The target is a DUF1579 domain-containing protein from Dyella.

Target sequence: MNGEWQWMAGRWEREERISATRWGPAGVARGCIDARIELGGRLLVQDYRHDRDGATALRVHAVFVAEPAGRVSLYWFDSCGFLPQEPAAGAWCDEVLTIVRRSPRGQTRHRYTPRDAQASRLELASSFDDGVSWEPLMETTYHRIGD

Starting minibinder sequence: SKYMVPLSPEEEDAIIKLVREGSKEELKKYVKKLKKKGPTPEVVSSLAVILAVAAQTWDFNLFNYVIKQFKKLGFTEEQIREIIREIPGN

Predicted structure:
Amino acid sequence: MNGEWQWMAGRWEREERISATRWGPAGVARGCIDARIELGGRLLVQDYRHDRDGATALRVHAVFVAEPAGRVSLYWFDSCGFLPQEPAAGAWCDEVLTIVRRSPRGQTRHRYTPRDAQASRLELASSFDDGVSWEPLMETTYHRIGD
Amino acid sequence: SKYMVPLSPEEEDAIIKLVREGSKEELKKYVKKLKKKGPTPEVVSSLAVILAVAAQTWDFNLFNYVIKQFKKLGFTEEQIREIIREIPGN
């Protein structure tokens, strides 16, 4: 089950709760996901759109690659235009998928938690002290809207 | 790099700290000082750190603010795209 992506595939809509910044208040955005299993279960390919205030603020094309021993590699491409220098590393632990995206400027942690066939969670947090502490960035409840 | 020079770890950390912990007014003053120096590789590199932190934290208001500053320095949209591609990503 873990690493086979069945519960992550499909079309999803999500309410995204975003933490306040000095440049804007905390708020709610809408996420739209179209994810599909490829190459016989080796890949999950996710297309994600993040909308806020009636406009698209971010688009992502992400490829999750199943690795031995419950490990996962994430290749992330987004509309901001940054190029990945290497895939992000992750793993399943206690039915939670944790992936950390690293750069010289800090880290973003993604935690994917299945809830049931129709709902799941994503939590994002940032670290600026090399993973010693994590600040909440975004909380998400996904709802499946199709296959 | 056509547009940027490496910053020291100390310079980069100071900018990251300002973005994370400083007030909006403090960051705007810093960007104003950068722009007075003109579109030098050092200024581009410093703005690029701000841009990268904004992207990492999903602060699209700050992201767009920095893009606007590149335009005010005379960079075209294509040049800004080239600059972004040179920034080390996640």

All structures and outcomes here are computed predictions, and none is confirmed by experiment.

The first variant, A55V/L62M/I87M, is predicted to be a far looser binder than the template, the best design so far and for now the starting one. In the template, binder A55 and I87 rest against target F82, and binder L62 against target W23. The variant cannot be placed reliably on the target, so its contacts offer no explanation. The edits are dropped.

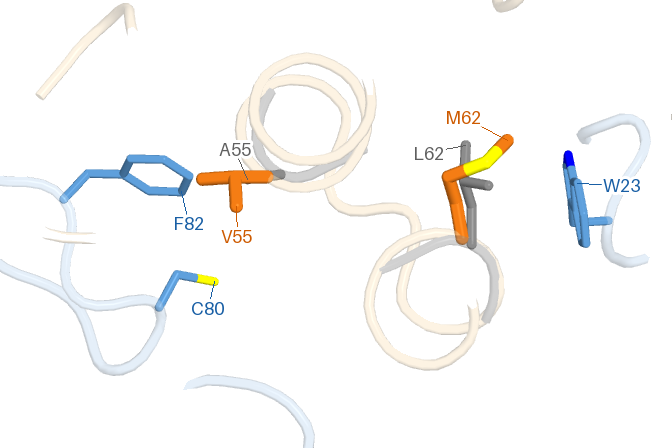
A55V and L62M, laid onto the template's pose near target W23, C80 and F82, with old side chains gray, new ones orange and target residues blue. Each close-up shows one of several predicted models, with close polar atoms joined by dashes; the discussion ignores those that don't recur across predictions.

The D59E variant seems, by prediction, to bind more strongly than the template. Binder D59, in a loop, touches and hydrogen-bonds to target T21. Glutamate keeps that bond and leans on target W23, so its extra methylene may provide useful reach, although contacts also shift elsewhere. This variant becomes the template.

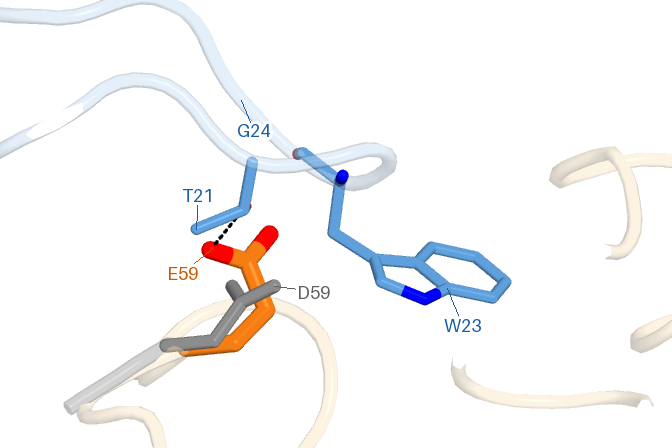
D59E beside target T21, W23 and G24.

Following R20Q/Q56H/I87Y, the modelled complex is far less stable. In helix 1, binder R20 forms a salt bridge with target E135 that neutral glutamine cannot replace. In helix 3, histidine loses the hydrogen bond from binder Q56 to the backbone of target Q107, while tyrosine at loop position 87 leaves target F82. Any of these losses could contribute, and the template stands.

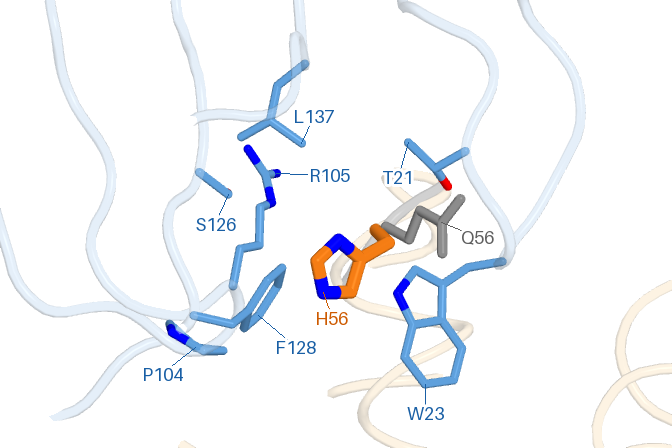
Q56H near target W23, R105 and F128, with the old binder laid onto the new pose.

Predicted binding after F63R remains comparable. Binder F63, in helix 4, lies against target C80 and F82. Arginine gives up F82 but stays on C80 and hydrogen-bonds to its backbone, which may compensate for the missing ring. The edit is not kept.

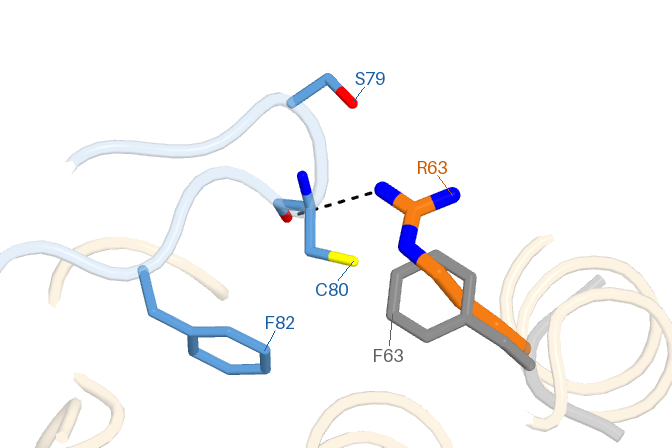
F63R beside target S79, C80 and F82.

With the template as the baseline, L27M/E59Q/R85A keeps expected affinity about level. Binder position 27 still meets target W23, and binder position 85 still meets target L83. Binder Q59 touches target T21 without the former hydrogen bond, suggesting that neither this bond nor the charge is essential in this combination. The template is unchanged.

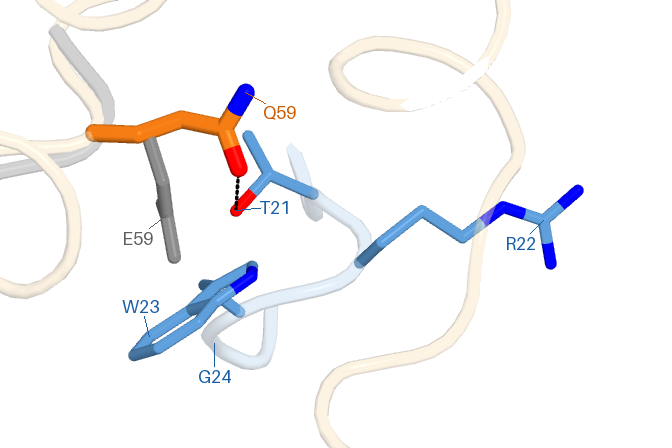
E59Q beside target T21, R22, W23 and G24.

K24A is evaluated next, and the result is computed to be about as tight a binder as the template. Both lysine and alanine at this helix 2 position touch target W23, so the long, charged side chain appears to add little. The template retains lysine.

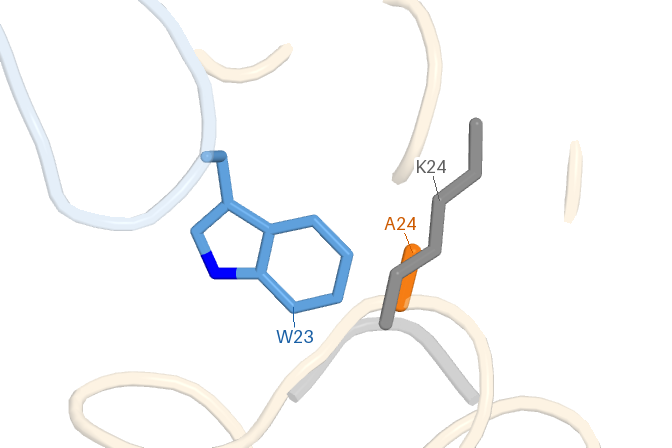
K24A beside target W23.

It seems from the prediction that S23M/F60L/N90W binds far less strongly. In the template, binder S23 has no consistent partner, F60 in helix 4 covers target R52, A57 and L58, and the binder's terminal N90 hydrogen-bonds through its backbone to target R101. Shrinking F60 or enlarging N90 might be costly, but without a dependable pose the cause stays open. All three edits are discarded.

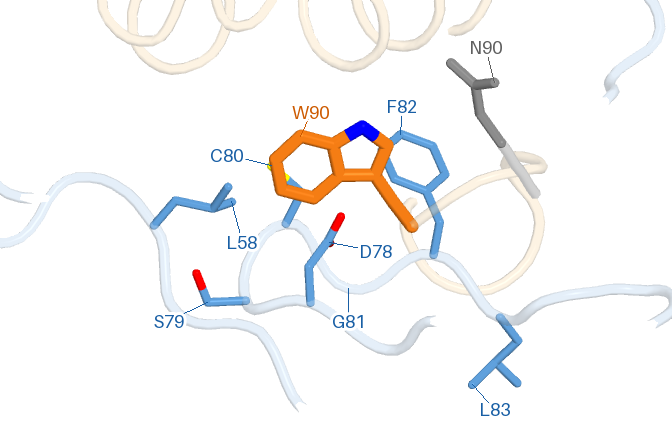
N90W, laid onto the template's pose, with target L58, C80, F82 and L83.

Following E21A, the complex is predicted to be about equally stable. This helix 1 residue only grazes target R22 before and after the edit, so the opposite charges probably gain little from being neighbors. The edit is not adopted.

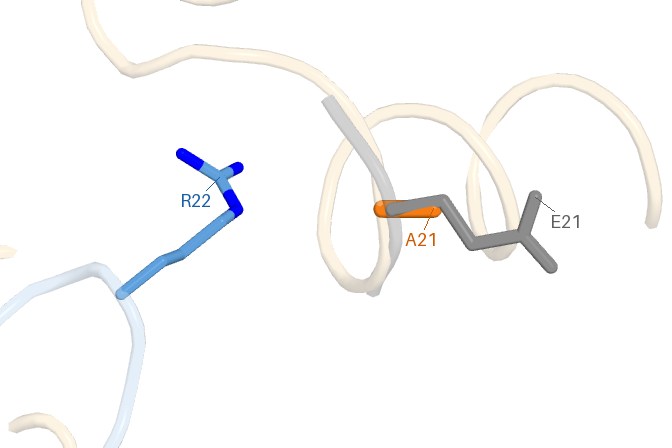
E21A beside target R22.

Modelled binding after F63L deteriorates. Leucine loses target F82 and only brushes target C80. Since arginine also loses F82 without a net penalty, the likelier requirement is a side chain long enough to engage C80, aromatic or not. Binder F63 stays.

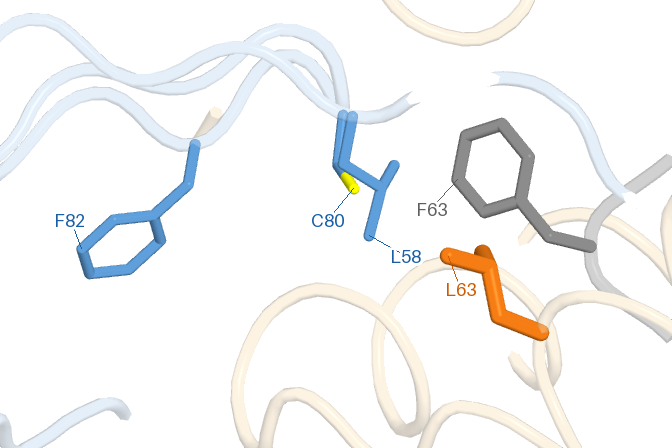
F63L beside target L58, C80 and F82.

Relative to the template, A14K/A52D/E59D raises predicted affinity. Binder position 14, in helix 1, makes no lasting target contact with either side chain. In helix 3, binder A52 simply touches target F82 and R105, whereas aspartate forms a salt bridge with R105 and a hydrogen bond to target S103. The restored binder D59 bonds to target T21 and the backbone of target R22 and W23. Binder E12 also regains a salt bridge with target R105.

A carboxylate suits a site offering an arginine and a hydroxyl, making A52D a plausible contributor, but no variant tests it alone. All three edits enter the template.

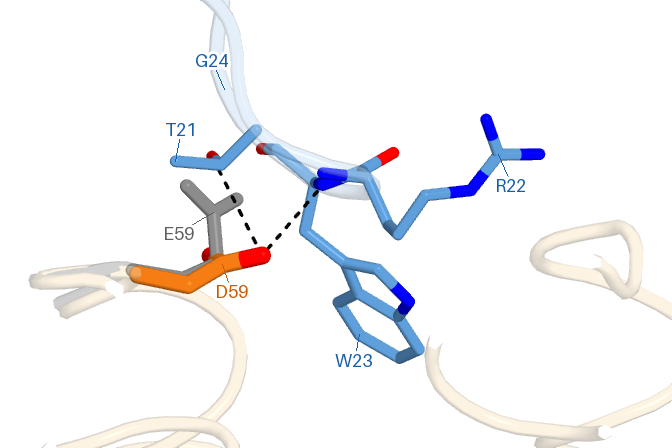
E59D beside target T21, R22, W23 and G24.

The edit now under evaluation is L62K, and it yields a binder predicted to be looser than the new template. Lysine in helix 4 still touches target W23, but binder R20, G22 and D59 lose hydrogen bonds to target R22. A charge in place of leucine may unsettle the fit around this target loop, and the edit is dropped.

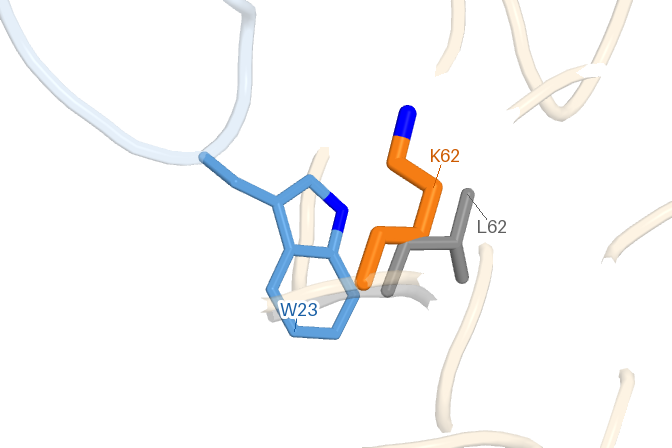
L62K beside target W23.

The L62K/F63R/N90P variant appears in the model to bind far less strongly. Binder K62 stays on target W23, but hydrogen bonds to that loop again disappear. Binder R63 loses target F82, and proline at position 90 loses the hydrogen bonds to the backbone of target P87 and R102. The drop exceeds that of L62K alone, suggesting an added cost from one or both other edits. None is kept.

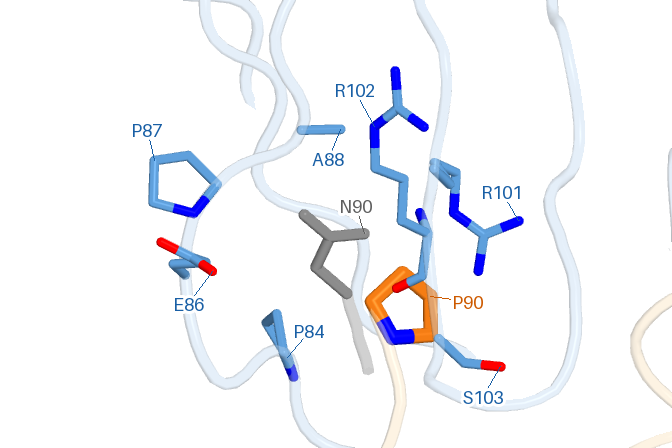
N90P near target P87, A88, R101 and R102.

Following E12Y/Q56Y/W58Q, the computed complex is far less stable. In the template, binder E12 pairs with target R105, and binder Q56 hydrogen-bonds to target S103 and Q107. The binder's loop residue W58 nestles among target Y48, H50, L58, L124, L137 and M138. Glutamine would probably fill this largely nonpolar pocket poorly, but the variant's placement is too uncertain to single out a cause. The template stands.

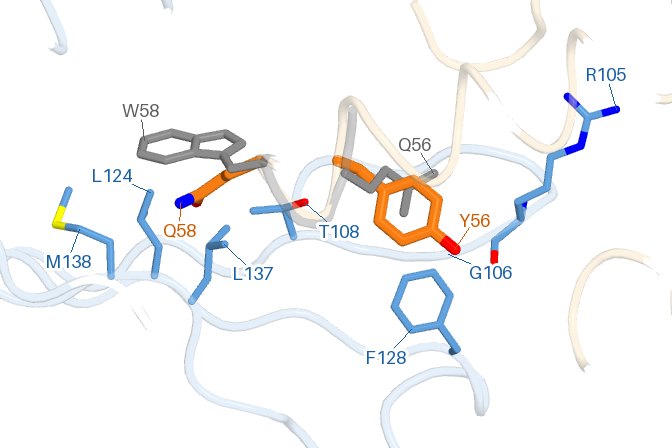
W58Q and Q56Y, laid onto the template's pose near target R105, L124, F128, L137 and M138.

Predicted binding after D59Y weakens. Tyrosine lies against target W23 but loses target T21 and all of aspartate's hydrogen bonds to that loop, while binder K28 and N61 also lose hold of W23. Aspartate, glutamate and glutamine all reach T21, so the bulky ring may fit this spot less well. Aspartate is retained.

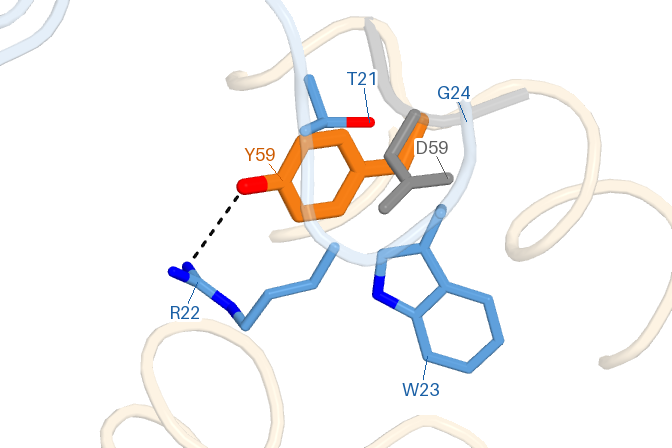
D59Y beside target T21, R22, W23 and G24.

Taking the template as the baseline, E12R/K24F/V49I sharply lowers expected affinity. Binder E12 and V49 both engage target R105 in the template, and binder K24 touches target W23. E12R replaces an attracting charge with a repelling one, while the other edits add bulk. Either effect could matter, but no trustworthy pose emerges to distinguish them. The edits are discarded.

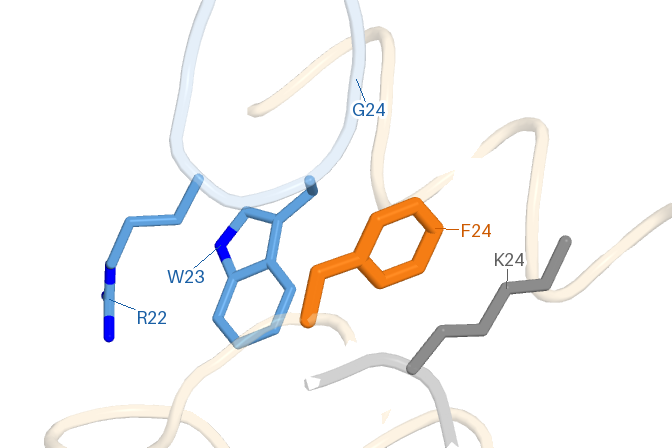
K24F with target R22, W23 and G24.

When G22W/V53Y/N61T is evaluated, the resulting binder is predicted to be about as tight as the template. Binder loop position 22 keeps its backbone hydrogen bond to target R22, and binder position 53, in helix 3, still meets target F128. Binder T61, in helix 4, touches target W23 without asparagine's hydrogen bond. The larger rings seem to be accommodated without net benefit, and the edits are not carried forward.

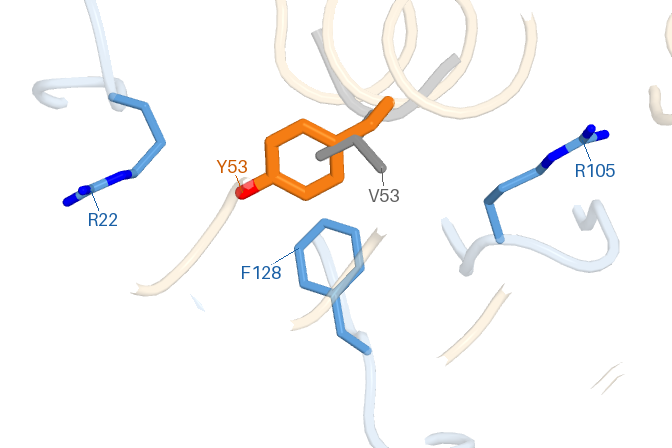
V53Y near target R22, R105 and F128.

The best design overall is the template produced by A14K/A52D/E59D: SKYMVPLSPEEEDKIIKLVREGSKEELKKYVKKLKKKGPTPEVVSSLAVILDVAAQTWDFNLFNYVIKQFKKLGFTEEQIREIIREIPGN

Because E59D reverses D59E, it differs from the start only by A14K/A52D, yet its predicted binding is far stronger.

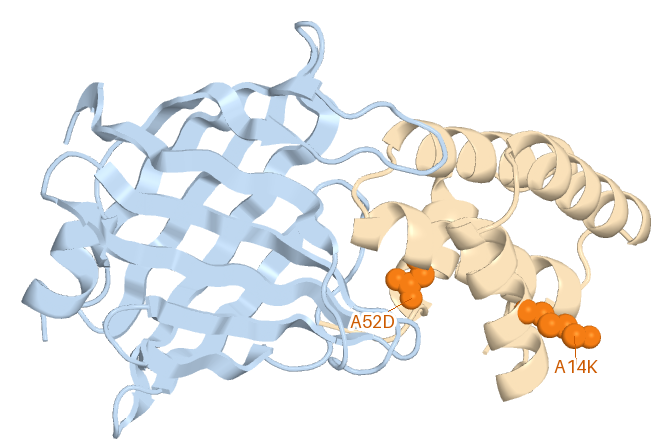
The whole final complex, with the target pale blue, the binder pale orange and the side chains changed by A14K/A52D as orange spheres.

For this target, the predictions favor acidic side chains at binder positions 12 and 52 facing target R105, with binder D52 and Q56 hydrogen-bonding to target S103. They also favor retaining the binder's nonpolar contacts: W58 in its pocket, F60 on target A57 and L58, and A55 and I87 on target F82. Support for these choices, and for binder R20 opposite target E135, comes from contacts and combined edits, so their individual importance is uncertain.

Single edits give more direct guidance. The predictions favor nonpolar leucine at binder position 62 against target W23, phenylalanine or arginine at binder position 63 to reach target C80, and aspartate or glutamate at binder position 59 beside target T21. They disfavor lysine at 62, the shorter leucine at 63 and bulky tyrosine at 59.